# Designing a minibinder for RNA polymerase subunit sigma

The target is RNA polymerase subunit sigma from Myxococcota.

Target sequence: MAIIADGVNEEQVRRADFRALFRSHFRFVCVTLRRLGVRDSDVEDVAQEVFVSVHRKLDSYDATRPLELWLFGFCLRTASTYRRLARHTRLVHEETDVEIAHSEPLADDQIAAEQNRRMVLAALDAIDNDRRAVFVMHDLNEFPASQIAEMLALPVNTVYSRLRLAREEFRKAVFRIRAAQGSR

Starting binder: MAEDDPYKGLLRFIDALREYLDEFLADSSPSEPLRRVFEVLAEGEIRNKDDLREVVVRLMADGSLSELSPEERNVLDGFFNVVFGMPIEELRRR

A model of the two together, with the target as the first chain:
Amino acid sequence: MAIIADGVNEEQVRRADFRALFRSHFRFVCVTLRRLGVRDSDVEDVAQEVFVSVHRKLDSYDATRPLELWLFGFCLRTASTYRRLARHTRLVHEETDVEIAHSEPLADDQIAAEQNRRMVLAALDAIDNDRRAVFVMHDLNEFPASQIAEMLALPVNTVYSRLRLAREEFRKAVFRIRAAQGSR
Amino acid sequence: MAEDDPYKGLLRFIDALREYLDEFLADSSPSEPLRRVFEVLAEGEIRNKDDLREVVVRLMADGSLSELSPEERNVLDGFFNVVFGMPIEELRRR
């Protein structure tokens, strides 16, 4: 029995645990959401939605399972909802990709580095949604294929097939976007 | 298929970066400093992001990245920012 002798109740302990989780993993969630296709301008708002859902489900967290994999599940679901809503306004999403390519004309090193980061994220966004999720989980978040297969309820061979296709799509997208930006 | 090694995905990111830089510099050969950077990356036993991070931090510390043109550095920073979730210069903070 966990009797708290110094007056701290279960709700205060839960709030402290959640605040610690938020503080330690906010950046992880933001990075993950960007990889999953959430735009820079929306990422902090979508991350707040992720943590609202996490707070609501914190009591159901199985501590024997990897925390980042559990958090990734929330990111994946929230990003899927975000993209479905953005699909209804898809002109904004595609126009932003084009406008980013045109609206940054200058030779500042920070501006150029930001353009290249956005180019790589745009290449990820060009990958089919189901293939991109597996690519991000495996190649960027370093989850083993067996854990991905279990989480997504897929055969491991389907995970490997999606990885192969996603890697091809990523490579092609990088070259296409570079060709559109460069003098070719 | 035996594609459960996470560093193989990172190697494919590095391959895509190499191909991008090769095409970007099509009218000029890749600089000798850039070739050295890719040789160091290829020689490293990179099994995961932590190994890659250590190699990149070493390249920063020994001046190898400072010898690159600004354009070459900015392309590397863009790719590694997506891999690490932070700009290259922040990798030393840990």

All structures and outcomes here come from a structural model, so they are likely but have not been verified by measurement.

## The binder's first and fourth helices

Problem: Binder F13, in helix 1, rests against target F135, L140 and F170, and loop residue F24 meets target R178, including through a backbone hydrogen bond. True or false: F13Y+F24Y would boost predicted affinity.

Solution: False; predicted affinity drops sharply, and the model cannot place the mutant reliably. A hydroxyl may be hard to bury among the nonpolar neighbours of position 13, though either change could be responsible. The starting design remains the reference.

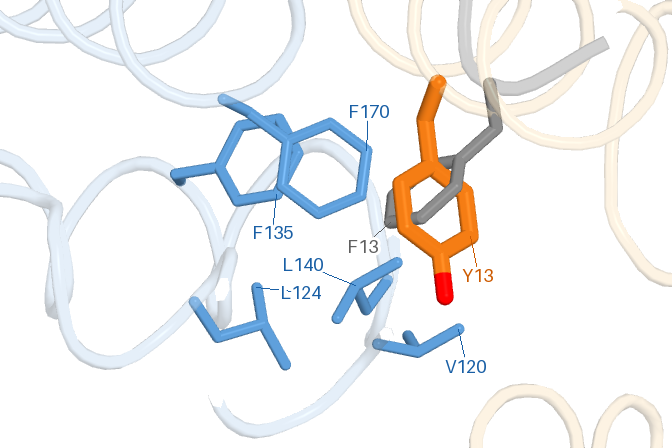
F13Y near target F135, L140 and F170, with the old side chain gray, the new one orange and target residues blue. Each close-up shows one of several predicted models, with close polar atoms joined by dashes; only those that persist from model to model count as bonds in the text.

Problem: In binder helix 4, N74 touches target D109, A112 and A113, while V82 lies against target V120 and L121 and hydrogen-bonds through its backbone to R35. A colleague expects F13H+N74D+V82A to bind more poorly than the reference. Does the model agree?

Solution: Yes, predicted binding is far weaker, with no dependable pose. Histidine and alanine probably give up nonpolar contact, and aspartate may repel target D109. The reference stands.

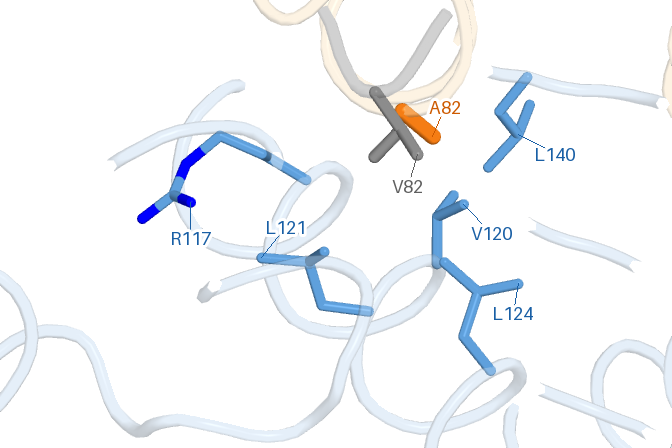
V82A near target V120 and L121, with the mutant laid onto the earlier design's pose.

Problem: Binder K8, in helix 1, has no lasting contact with the target. Does K8E reduce predicted affinity?

Solution: Yes, it reduces it, and the pose becomes uncertain. The contacts do not explain the effect of this charge reversal. K8 stays.

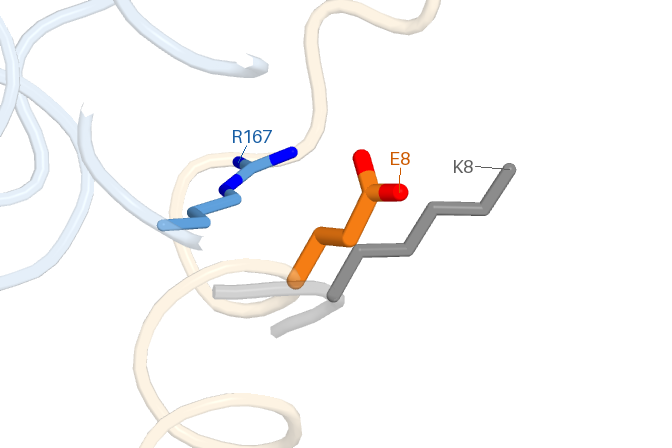
K8E shown with target R167.

Problem: Binder V75, in helix 4, only grazes target N116. Will V75S let the modelled binder engage the target more strongly?

Solution: No, much less strongly, and the model settles on no clear pose. So light a contact hardly accounts for this; valine may instead support the binder's own fold. V75 stays.

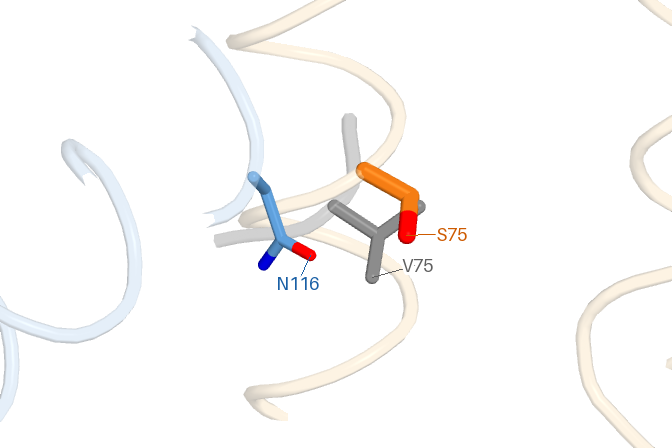
V75S beside target N116.

## The target's N116 and the binder's loops

Problem: Binder F24 leans on target R178, and binder N74 on target D109, A112 and A113. Would F24G+N74S be expected to bind less well than the reference?

Solution: No, it is predicted to bind far better and becomes the reference. S74 still touches target A112 and hydrogen-bonds to N116 through both side chain and backbone. G24 only brushes target R178, but binder Y20 gains a backbone hydrogen bond to it, while binder D77 leaves target A113. Smaller residues may let the helices seat better, though neither change can be credited alone.

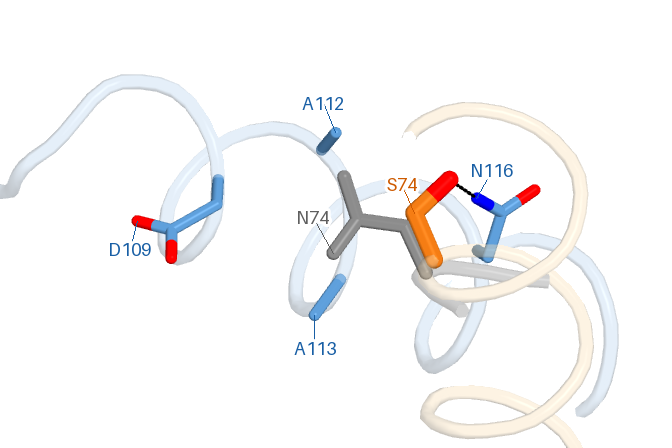
N74S among target D109, A112, A113 and N116.

Problem: Binder loop residue D4 touches target A145 and hydrogen-bonds to its backbone, loop residue N48 skims target E142, and S74 bonds to target N116. Characterise the predicted effect of D4F+N48H+S74T on binding.

Solution: Strongly unfavourable: predicted binding suffers and the placement is unreliable. Phenylalanine cannot make aspartate's hydrogen bond, and threonine's extra methyl may crowd target N116. None of the changes is kept.

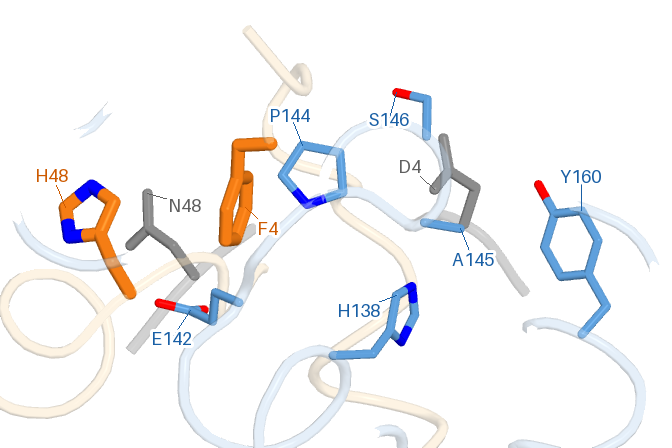
D4F+N48H near target E142, A145 and Y160, with the mutant overlaid on the earlier design's pose.

Problem: Binder D4 bonds to the backbone of target A145, and F79, in helix 4, sits against target V120, F170 and V174. True or false: D4S+F79Y would raise predicted affinity.

Solution: False; predicted affinity goes down. S4 keeps no regular contact, Y79 retains target V120 and F170 but loses V174, and binder E23 leaves target F175. The lost loop anchor, a hydroxyl in a greasy site, or both could be the cause. The reference is unchanged.

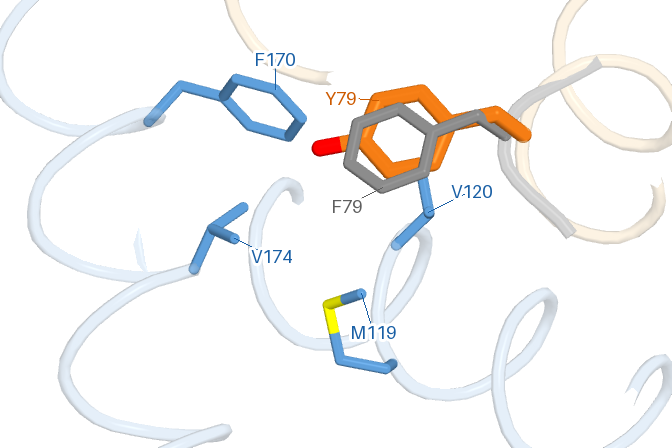
F79Y against target M119, V120, F170 and V174.

## Around the target's arginines

Problem: Binder Y20, in helix 1, lies across target M119, V174, F175 and R178. Binder V82 meets target V120, L121 and R35, and E90, in helix 5, just reaches target R27. A colleague thinks Y20R+V82R+E90R binds more poorly. Is that the prediction?

Solution: Yes, predicted binding is much poorer, with no convincing pose. The changes probably force charge into nonpolar sites and invite repulsion from the target's arginines. All are dropped.

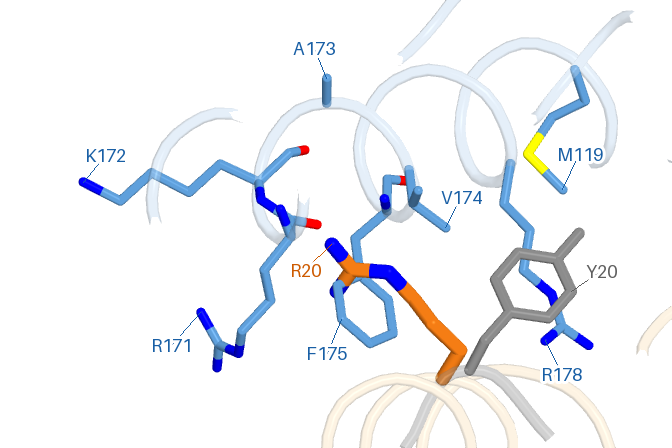
Y20R near target M119, V174, F175 and R178, with the mutant set on the earlier design's pose.

Problem: In binder helix 4, P70 makes no persistent target contact and V83 hydrogen-bonds through its backbone to target R35. Binder loop residue M86 touches target R27. Does P70S+V83L+M86E reduce predicted affinity?

Solution: No, it raises it, and this mutant becomes the reference. E86 stays against target R27 and adds a salt bridge, L83 preserves the bond to R35, and S70 remains clear of the target. Binder V82 also gains contact with target R117. The charge pair is a plausible reason, although it is not tested alone.

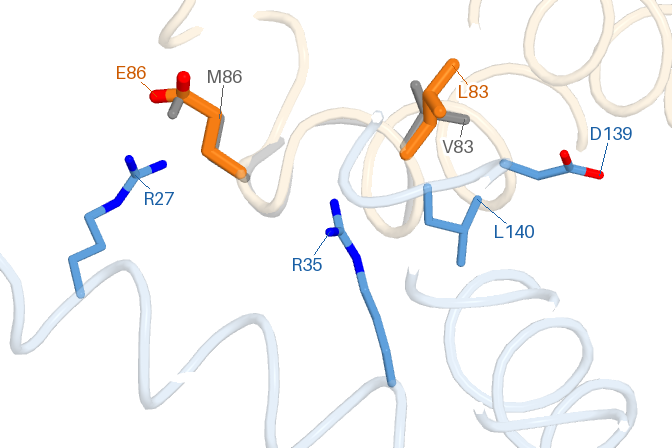
V83L+M86E with target R27 and R35.

Problem: Binder E19, in helix 1, touches target F175. In binder helix 4, E71 forms a salt bridge with target R178 and F84 grazes target R35. Will E19L+E71F+F84E give stronger modelled engagement?

Solution: No, it is far weaker, and the model finds no trustworthy arrangement. E71F removes the chance of that salt bridge, and F84E may disturb the binder's own packing. The reference stands.

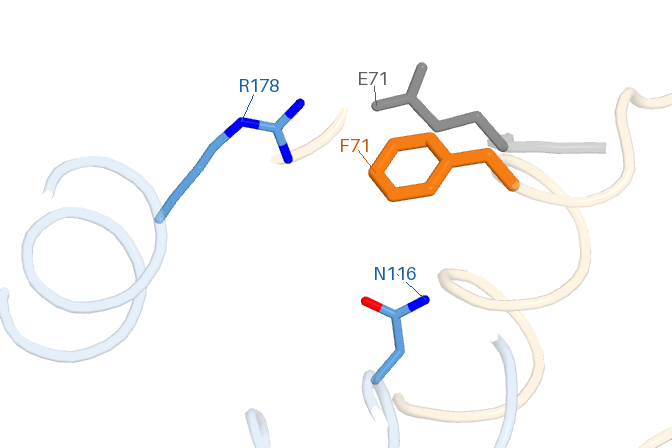
E71F near target N116 and R178, with the mutant superposed on the earlier design's pose.

Problem: Binder loop residue D5 brushes target H138. In helix 1, G9 lightly meets target D139 and R167, and E23 rests on target F175. Would D5E+G9S+E23M be expected to bind less well than the reference?

Solution: Yes, predicted binding is far worse despite new contacts. S9 hydrogen-bonds to target D139 and R167, M23 extends to R178 and A179, and binder Y20 bonds to target Q181. However, binder E5 has no stable contact, E3 leaves target Y160, and D4 loses its hold on target A145. Releasing the N-terminal loop may outweigh the gains. The changes are discarded.

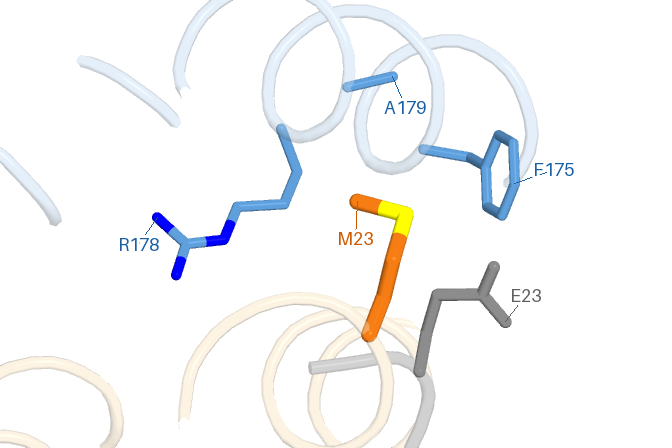
E23M alongside target F175, R178 and A179.

## The surface around the target's F170 and its edges

Problem: Binder F79 now contacts target M119, V120, F170 and V174. Characterise the predicted effect of F79W on binding.

Solution: Favourable: predicted binding improves, and W79 joins the reference. It meets the same residues, and its broader ring probably covers them more fully, without tyrosine's projecting hydroxyl. Binder D4 gains a hydrogen bond to the backbone of target S146 and binder Y20 gains contact with target F175, while binder A16 eases away from target F170.

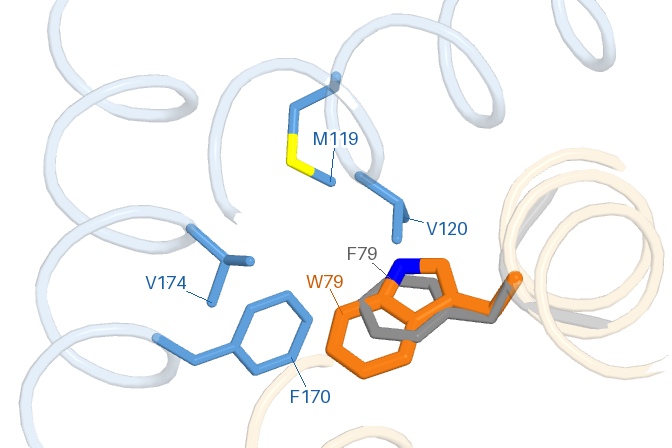
F79W against target M119, V120, F170 and V174.

Problem: Binder Y20 touches target M119, V174 and F175 and meets R178, with a backbone hydrogen bond. True or false: Y20F would boost predicted affinity.

Solution: False; predicted affinity stays about level. F20 keeps all these contacts, although binder G24 loses a backbone hydrogen bond to target R178. The hydroxyl seems dispensable. The reference retains Y20.

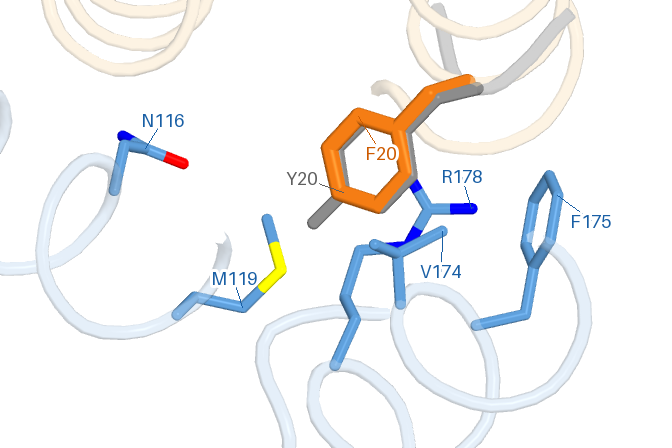
Y20F with target M119, V174, F175 and R178.

Problem: Binder A16, in helix 1, has only slight contact with target F170. My colleague thinks A16I binds more poorly than the reference. What does the model suggest?

Solution: Predicted binding is comparable. I16 presses against target F170 and R171, but hydrogen bonds from binder D4 to target S146 and from binder G24 to target R178 disappear. Binder R12 also moves from the like-charged target R167. Gains and losses may cancel, and A16 stays.

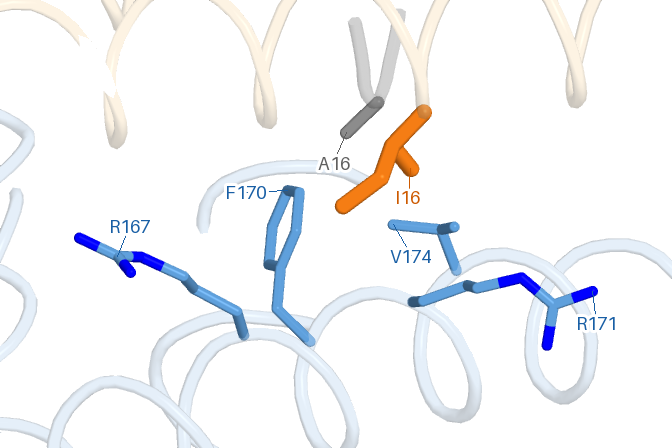
A16I next to target F170 and R171.

Problem: Binder E19 touches target R171, and binder E23 touches target F175. Binder K49, in helix 3, hydrogen-bonds to the backbone of target L140 and, through its own backbone, to E142, while lying near the like-charged R35. Does E19Q+E23A+K49R reduce predicted affinity?

Solution: No, it leaves it roughly as is. Q19 only skims target R171 and F175, A23 still meets F175, and R49 keeps lysine's contacts while adding a salt bridge to E142. Continued repulsion from target R35 may limit the benefit. The reference is retained.

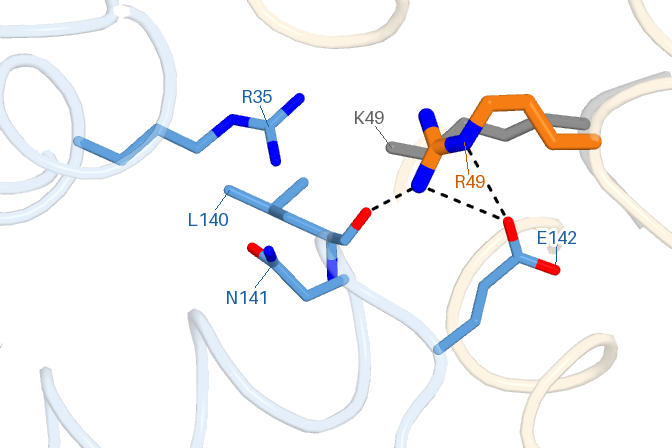
K49R among target R35, L140 and E142.

Problem: Binder P6, in helix 1, rests on target E142 and P144. In helix 4, V75 now lies against target N116, and F80 has no consistent target contact. Will P6L+V75S+F80L let the modelled binder engage more strongly?

Solution: No, far less strongly. The pose shifts, none of the new residues holds a target contact, and binder D4 loses target A145 and S146. V75S is also very costly alone in an earlier prediction, so it may contribute here, and losing proline may loosen the N-terminal loop. The changes are not kept.

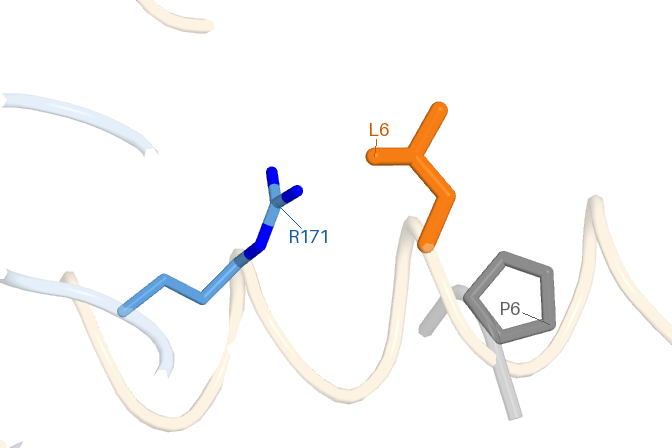
P6L with target R171, showing the old binder laid onto the new pose.

## What the target asks of a binder

The best design carries F24G+P70S+N74S+F79W+V83L+M86E. It is predicted to bind far better than the start, with a confidently modelled interface.

Final binder: MAEDDPYKGLLRFIDALREYLDEGLADSSPSEPLRRVFEVLAEGEIRNKDDLREVVVRLMADGSLSELSSEERSVLDGWFNVLFGEPIEELRRR

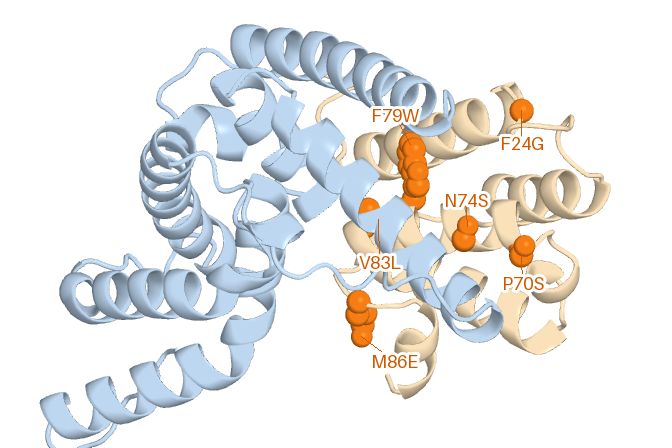
The whole final complex, with the target pale blue, the binder pale orange and side chains that differ from the start as orange spheres.

The predictions favor a nonpolar centre. Binder F13 covers target L140 and F170, tyrosine or phenylalanine at 20 covers M119, V174 and F175, and V82 meets V120 and L121. Tryptophan at 79, against target M119, V120, F170 and V174, is the only change that improves the prediction when tested alone.

Around this centre, they favor small residues at binder 24 and 74, with serine bonding to target N116, and an acid at 86 facing target R27. Binder D4 and P6 hold the target's 142–146 stretch, a basic residue at 49 reaches target L140 and E142, and the backbone at 82 and 83 bonds to target R35. Binder positions 16, 19 and 23 appear to tolerate some variation.

The predictions argue against K8E and V75S, even though neither position makes extensive target contact. Less certainly, because the changes come in groups, they argue against more polar side chains at 13, 79 or 82, arginine at 20 or 90, and anything that releases the binder's N-terminal loop.